# Mutations in a minibinder designed against a GspE N-terminal domain

The target was a bacterial type II secretion system protein GspE N-terminal domain-containing protein.

Target sequence: MVKHRFGQFLVSKGIVDEEAIVKALNFQRQQSLPIGQLALTKRKLTVKQVFTILNAQIDSPKPFGEIAVELGYLTTQEVRKLLELQSQKRPFLGEILVNMEKITEEQLNSLLVEFGRKMADIP

Starting binder sequence: SEEFESIKEVVEIYAKFLDQIEEKVKKRLSEEEFQKFEARFQKGVRIFEKIEEQYDDDDDDDDDDIIYVLSFLFFFLSDMVQDIKDEIRKIKSR

Co-folded model of the target and the binder:
């Protein structure tokens, strides 16, 4: 059973099955928006540096940011700022489903309006 | 300020990353397990090649396209790295 309100709404509409929602929720839970992506967007790391950190992660339990500091690519302060930004920018389930090609962007927009109306009717 | 890579440079860096991972994995995984891993990297390369083929000299928002490609590639690579770590842990538990 899907325990996510928007996920349950999508399944109830028959637009996606439970398997697709479970996969998307697992992906969302694993994503706190990748710190490497934010570092690239903010121009704090190059692609080469990001891949170097990913390679090092294969042999290390340490998180991405800690390895970046150890390699001298970021300061501890820069990592803290990226982590703060990361906590604010978790990908929305609907965006993940569009990226997985389970729904179109137009479908998502319609479903969000309908879902929002349903949530506004809750006492 | 820092230099940022073009899509062609990203493809080259990705190929070098594959070589580095191959070296590590060949020490740890069977040939069959490595082949599964290699097939996932090849899928990533094909995605880049399709994007590169669609690229021309237009003046559209190429920065947005590059960031989107890098975001997808980062998610794809991060997922693969996690699977490699899980496979390595299984072998160590032997």
């Amino acid at each position: 059973m899907v325990k996510h309100r928007f996920g349950q709404f999508l399944v109830s509409k028959g637009i996606v099955d439970e398997e697709a929602i479970v996969k998307a929720l697992n992906f969302q839970r694993q994503q706190s928006l990748p710190i490497g992506q934010l570092a690239l967007t903010k121009r704090k790391l190059t692609v080469k540096q990001v891949f170097t950190i990913l390679n090092a992660q294969i042999d290390s339990p340490k998180p991405f940011g800690e390895i970046a500091v150890e390699l001298g690519y970021l300061t501890t302060q820069e990592v803290r700022k990226l982590l703060e930004l990361q906590s604010q920018k978790r990908p929305f389930l609907g965006e993940i489903l569009v990226n997985m090609e389970k729904i179109t962007e137009e479908q998502l927009n319609s479903l969000l309006v309908e879902f929002g109306r349903k949530m506004a009717d809750i006492p | 300020s820092e230099e940022f890579e073009s899509i062609k440079e990203v493809v080259e860096i990705y190929a070098k990353f594959l070589d580095q991972i191959e070296e590590k994995v060949k020490k740890r995984l069977s040939e069959e397990e490595f082949q599964k891993f290699e097939a996932r990297f090849q899928k990533g390369v094909r995605i880049f090649e399709k994007i590169e083929e669609q690229y021309d000299d237009d003046d559209d928002d190429d920065d947005d396209d590059i960031i989107y490609v890098l975001s997808f590639l980062f998610f794809f690579l991060s997922d693969m790295v996690q699977d490699i770590k899980d496979e390595i842990r299984k072998i160590k538990s032997r």

All structures and binding effects described here, however plausible, were computed rather than measured.

Round 1. The binder mutations L70A and F75R, both in helix 3, were together predicted to boost binding greatly. The starting design had no reliable placement on the target. In the variant, R75 rested against target P34, and A70 grazed target L40 and V47. Removing hydrophobic bulk may have let the helix settle against this surface, although the contribution of each mutation was not separated. The variant became the incumbent.

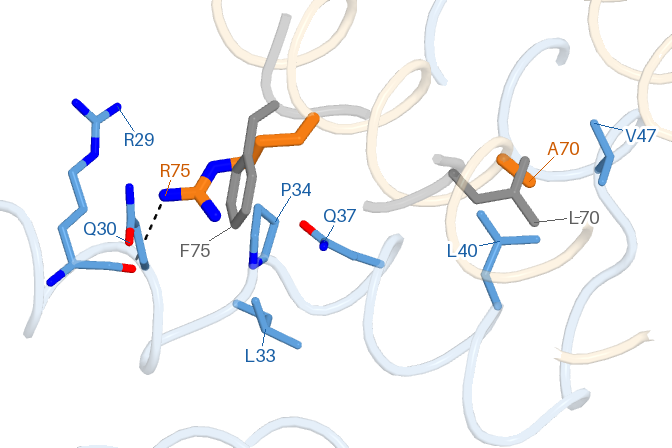
F75R and L70A near target Q30, P34, Q37, L40 and V47, with old side chains in gray, new ones in orange and target residues in blue. Dashes in these pictures mark polar contacts in a single prediction; the description keeps to bonds found in a majority of the models.

Round 2. F74H made the binder far less likely to bind, by the model. In the incumbent, F74 of helix 3 filled a mostly hydrophobic site formed by target P34, G36, Q37, L40, V50, F51, L54 and F64. With histidine, the model found no dependable binding mode. The ring was of broadly similar size, so its polar nitrogens were the likely liability. F74 was retained.

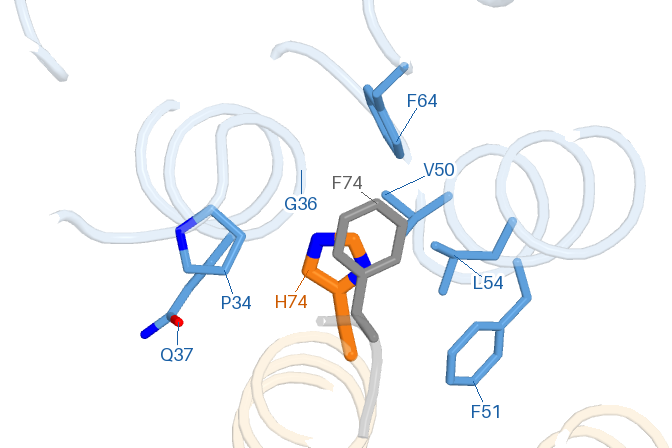
F74H with target P34, Q37, V50, F51, L54 and F64.

Round 3. With F17M and I21V in helix 1, predicted affinity fell. Binder F17 had lain across target K48, F51, T52 and N55, whereas methionine reached only F51 and N55. The shorter V21 kept target I58 but lost N55. Both changes reduced the surface covered by helix 1, which probably outweighed a new contact between binder R75 and target Q37. Neither was kept.

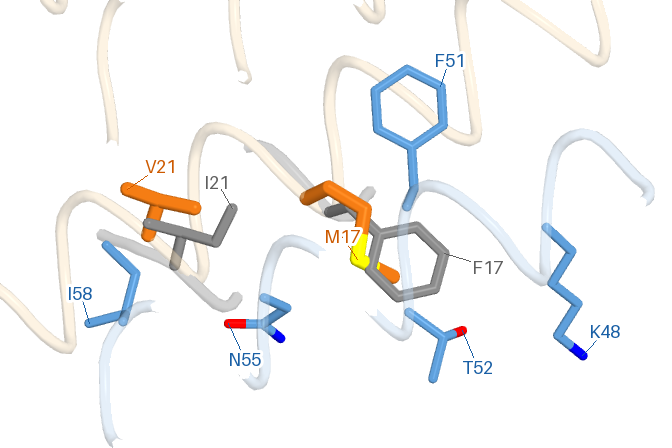
F17M and I21V with target K48, F51, T52, N55 and I58.

Round 4. The pair E5D and Y14D was predicted to be very harmful. Binder E5, in the N-terminal loop, had touched target V47, and Y14 of helix 1 had leaned on target F51. The variant could not be placed with confidence and was discarded. A carboxylate beside the F51 ring seemed the likelier cause, but the shortening at position 5 may also have mattered.

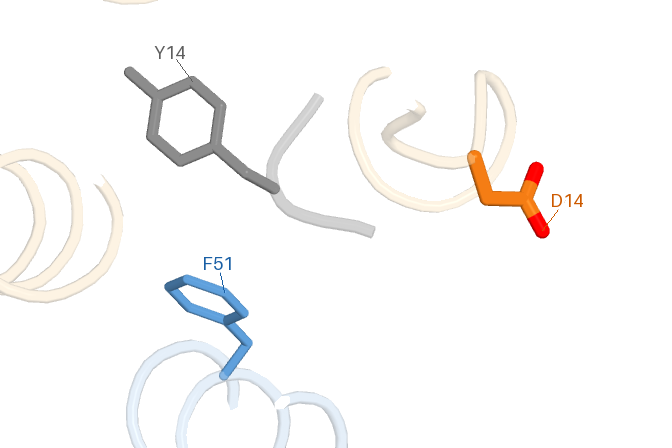
Y14D beside target F51, with the variant superimposed on the earlier design's pose.

Round 5. A variant carrying E5K and D63Y underperformed the incumbent in silico. At the start of helix 3, Y63 lay against target R43, which the aspartate had only brushed. However, K5 did not maintain the contact with target V47, and binder I13 also left that residue, while A70 drew closer to it. The tyrosine contact may not have compensated for this rearrangement around V47. The incumbent stood.

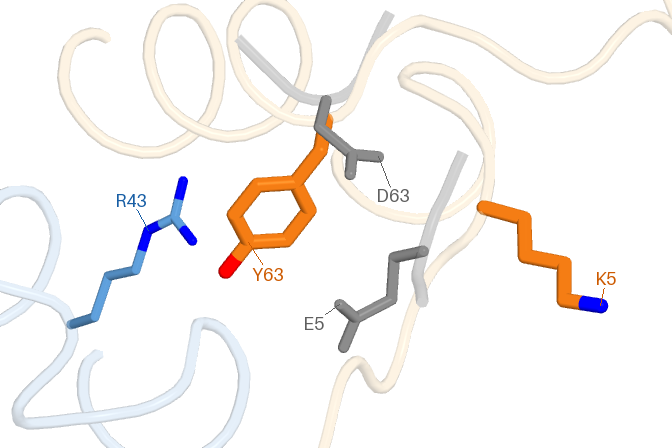
D63Y and E5K, with target R43 drawn and the old binder superimposed on the new pose.

Round 6. S71D, in helix 3, was predicted to diminish binding sharply. The serine had sat against target Q37, and with aspartate no reliable pose remained. Aspartate holds its charge close to the backbone and is a poor helix former, either of which could have been costly so near the target. The mutation was rejected.

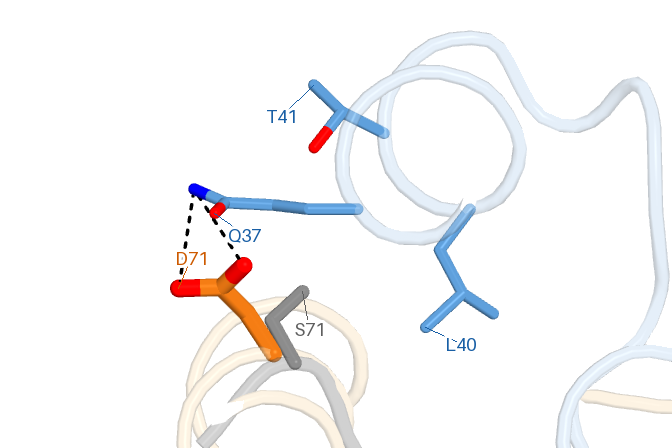
S71D with target Q37, L40 and T41.

Round 7. Y14V was predicted to be harmless, with no clear benefit. Valine met target F51 as tyrosine had, and nearby contacts shifted in both directions: binder F17, for example, gained target L54 but lost T52. Alongside round 4, this suggested that position 14 needed some nonpolar surface but not an aromatic ring. The incumbent kept Y14.

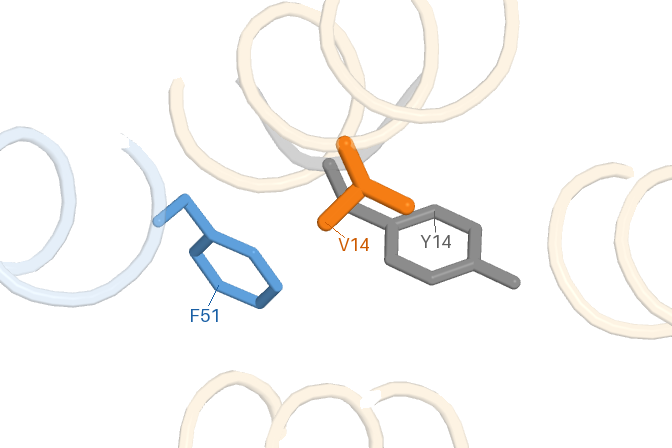
Y14V beside target F51.

Round 8. After D63R and D79N in helix 3, predicted affinity was essentially unchanged. R63 lay against target R43, bringing like charges together, and binder R75 lost its contact with target P34. Position 79 had no persistent target contact with either side chain. Tolerance of a charge reversal suggested that position 63 contributed little to the interface. The pair was not adopted.

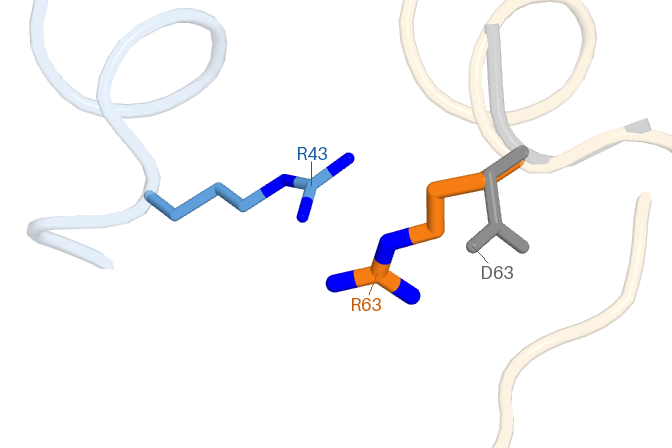
D63R beside target R43.

Round 9. Predicted affinity fell steeply with V10S and D63N. Binder V10 in helix 1 had made a hydrophobic contact with target V47, while D63 had only skimmed target R43. The variant had no dependable pose and was dropped. Since position 63 had tolerated arginine, suspicion fell mainly on the polar serine, which may have weakened either the V47 contact or the binder's own packing.

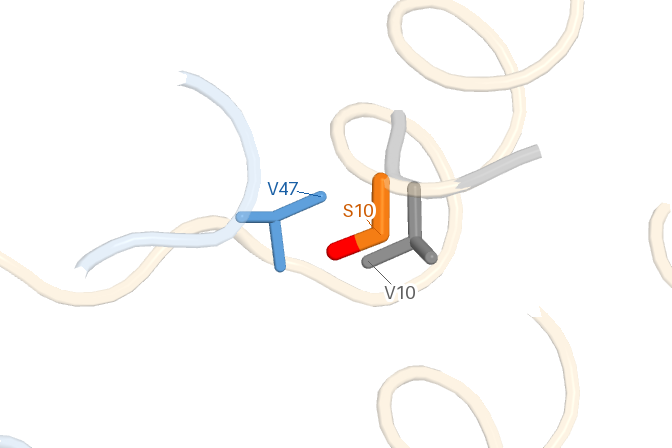
V10S beside target V47.

Round 10. F74K combined with L77N left the binder much less likely to bind, by the model. These helix 3 positions had jointly covered target F51 and L54, with F74 extending to L40, V50 and F64. No confident placement was found for the variant. As in round 2, the probable cause was the cost of burying polar groups against a nonpolar surface. Both original residues stayed.

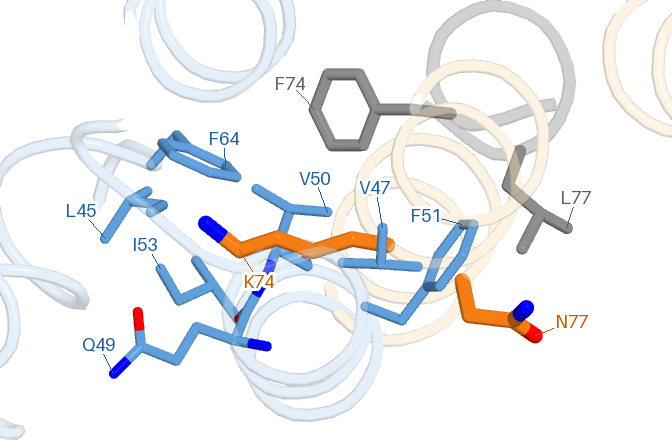
F74K and L77N near target V47, V50, F51 and F64, with the variant superimposed on the earlier design's pose.

Round 11. I13L and F74V together outperformed the incumbent in silico. In helix 1, L13 kept target V47 and F51 and added K48. V74 covered less than phenylalanine had, but remained against target Q37, L40, V50 and F51. Elsewhere, binder V25 reached target I58, R75 reached Q37 and S78 reached P34, while binder V10 left target V47. A smaller, still hydrophobic residue at 74 may have let the helices seat more closely, though the leucine could equally have been responsible. This variant became the incumbent.

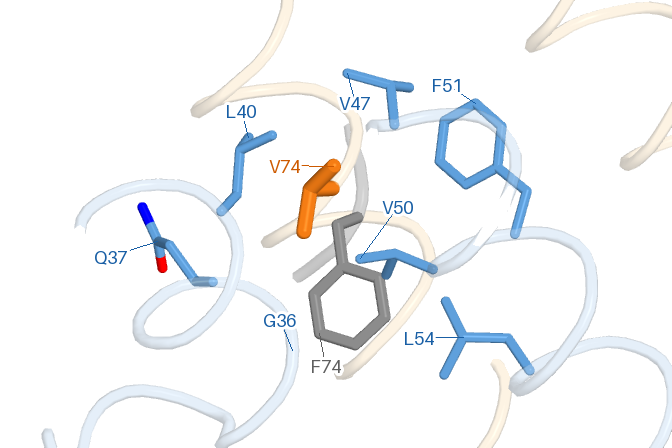
F74V with target Q37, L40, V47, V50, F51 and L54.

Round 12. L13Y and I21R, both in helix 1, were predicted to be strongly harmful. Y13 kept target K48 and F51 but lost V47. R21 hydrogen-bonded to target N55, and binder R28 formed a salt bridge with target D59. Against these gains, binder F17, K24 and V25 lost target T52, N55 and I58, respectively. The larger side chains may have displaced helix 1, trading close packing for exposed polar interactions. Neither was carried forward.

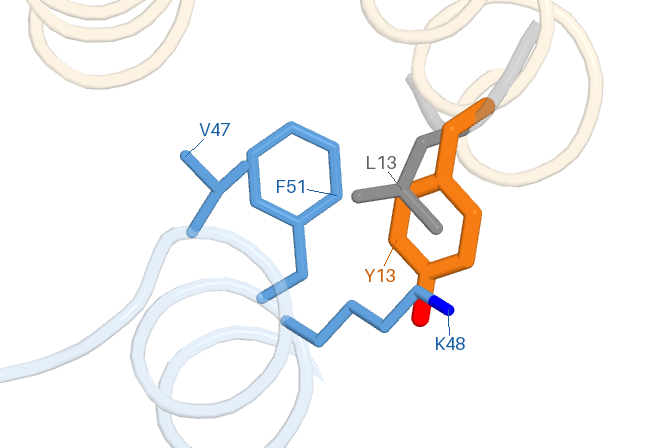
L13Y with target V47, K48 and F51.

Round 13. The variant with A70T and R75E underperformed by a wide margin in silico. T70 grazed target L40 and V47 much as alanine had, but E75 barely reached target P34 and Q37, on which arginine had rested. Binder V74 lost target V50, and K85 lost its hydrogen bond to the target Q57 backbone, although S71 gained one to target Q37. The shorter, acidic residue at 75 may have loosened helix 3, but an effect of threonine was not excluded. The incumbent was unchanged.

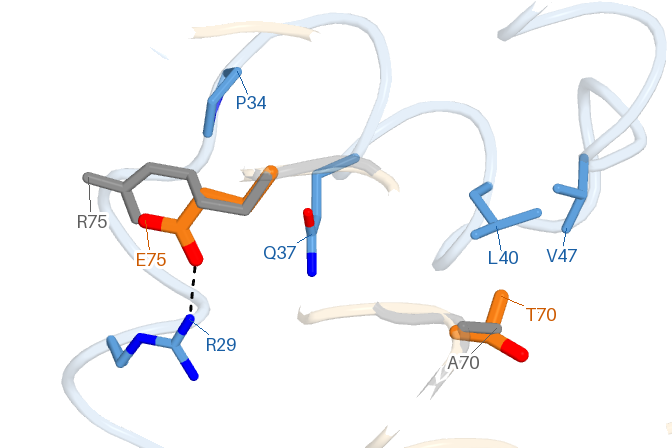
R75E and A70T with target P34, Q37, L40 and V47, with the old binder superimposed on the new pose.

Round 14. R75K with L77F was predicted to diminish binding. Both helix 3 positions kept their partners, K75 on target P34 and Q37, and F77 on target F51 and L54. Binder V25 lost target I58, while new hydrogen bonds formed to target N55 and Q37. These contacts did not clearly explain the decline. R75 and L77 were retained.

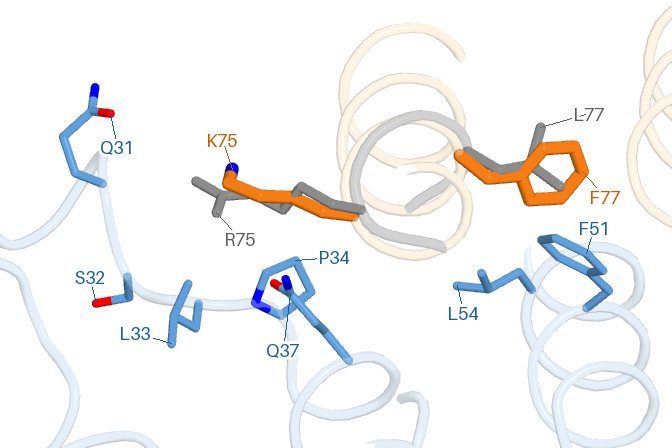
R75K and L77F with target L33, P34, Q37, F51 and L54.

Round 15. With V74A alone, the binder was less likely to bind, by the model. Valine had fitted against target Q37, L40, V50 and F51, whereas alanine made only glancing contact with L40, V50, F51 and L54. A methyl group appeared too small to fill the hydrophobic site. V74 stayed.

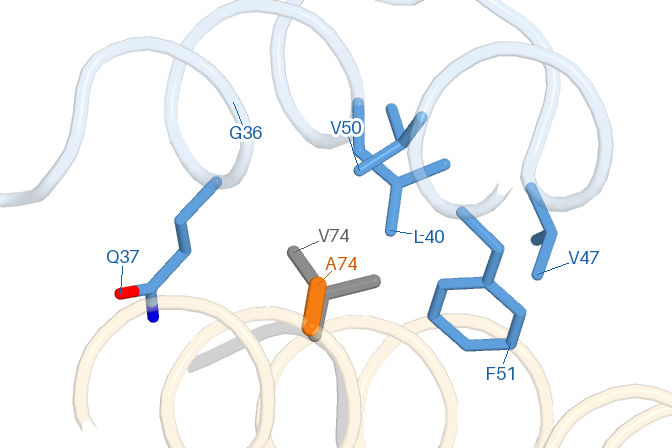
V74A with target Q37, L40, V47, V50 and F51.

Round 16. Predicted affinity fell with V25L and K85S. Binder K85, late in helix 3, had hydrogen-bonded to the backbone of target Q57 and S60, and serine was too short to do so. In helix 1, L25 touched target I58 more lightly than valine had, and binder I21 lost target N55. A salt bridge from binder R28 to target D59 and other new contacts apparently did not offset these losses. The pair was discarded.

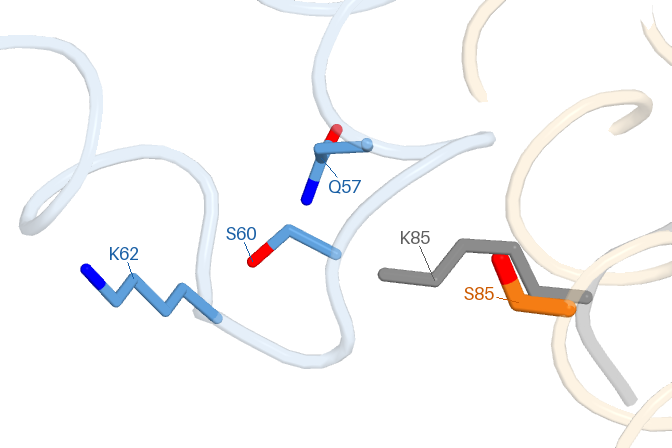
K85S with target Q57, S60 and K62.

Round 17. S78F and K85R were predicted to be harmless but no more than that. F78 kept target P34 and L54 and added I35 and F64, while R85 extended the backbone hydrogen bonding to target P61 and K62. Meanwhile, binder R28 lost its bond to the target I58 backbone, and R75 left target Q37. Both helix 3 positions accommodated larger residues, but the gains may have been cancelled by these losses. The incumbent remained.

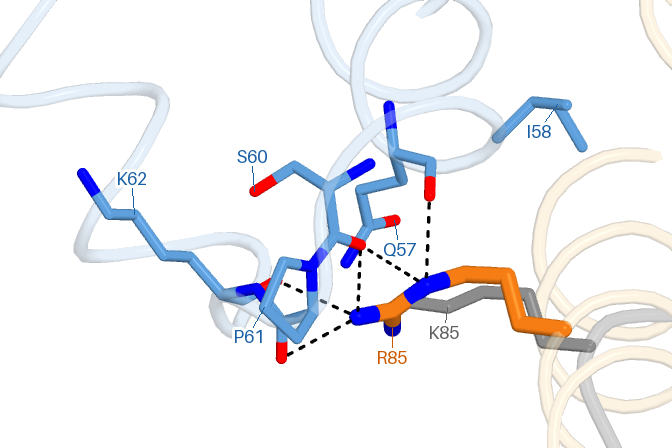
K85R with target Q57, I58, S60, P61 and K62.

Round 18. V74L together with R75I was predicted to diminish binding severely. The binder had used V74 to cover target L40, V50 and F51, and R75 to cover P34 and Q37; the variant had no reliable pose. Because position 74 had earlier accommodated phenylalanine, bulk alone was an unlikely explanation. Losing arginine seemed more plausible, although leucine's shape could have contributed. Both mutations were rejected.

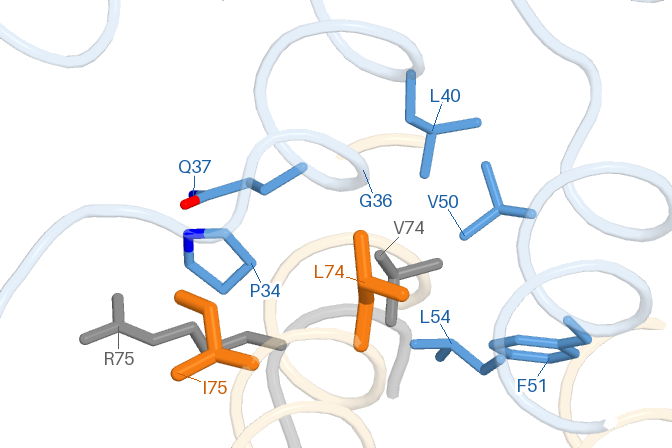
V74L and R75I with target P34, Q37, L40, V50, F51 and L54.

Round 19. S71E was predicted to be helpful. Serine had only brushed target Q37 and L40, and glutamate did the same while also grazing T41, so contacts explained little of the gain. The contrast with S71D, tested on an earlier incumbent, argued against negative charge alone being the problem. Glutamate may have suited the position because it favors helices and can carry its charge farther toward solvent. The variant became the incumbent.

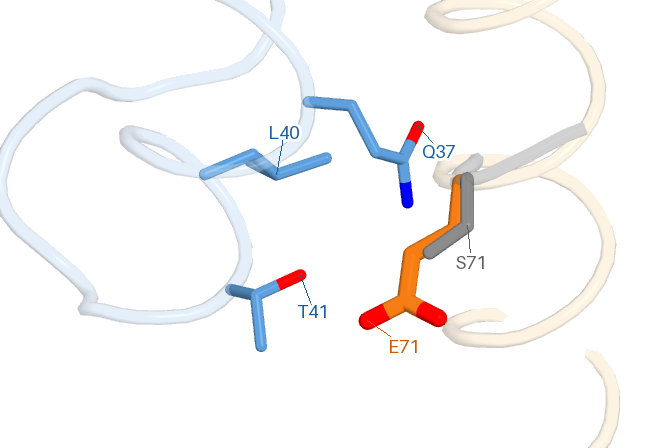
S71E with target Q37, L40 and T41.

The best design overall came from round 19 and carried I13L, L70A, S71E, F74V and F75R. It had a confidently modelled interface and far outperformed the starting design in silico.

Final binder sequence: SEEFESIKEVVELYAKFLDQIEEKVKKRLSEEEFQKFEARFQKGVRIFEKIEEQYDDDDDDDDDDIIYVAEFLVRFLSDMVQDIKDEIRKIKSR

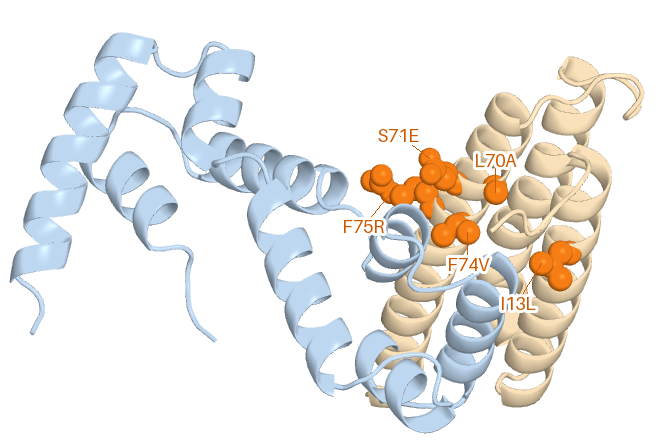
The final complex, with the target in pale blue, the binder in pale orange and side chains that differ from the start as orange spheres.

The predictions favored a binder that covered the nonpolar strip of target L40, V47, V50, F51, L54 and I58 with two helices. On helix 3, position 74 needed a hydrophobic side chain larger than alanine, with valine in the best design, supported by L77, S78 and V81. On helix 1, the favored set was L13, F17, I21 and V25, with tyrosine or valine at 14.

At the edges, the predictions favored long polar side chains. Binder R75 lay over target P34 and Q37 and hydrogen-bonded to the target Q30 backbone, while lysine or arginine at 85 reached the backbone of target Q57 and S60. Binder K24 paired with target D59, and binder E3 bonded to the backbone of target V47 and K48. Glutamate was preferred at 71, next to a small A70.

The clearest changes to avoid, each tested alone, were histidine or alanine at 74 and aspartate at 71. Paired mutations also cautioned against polar residues at 10, 14 and 77, bulkier ones at 13 and 21, a short one at 85, and replacing R75. Extra hydrogen bonds at the rim generally did not raise predicted affinity when packing along the strip was lost.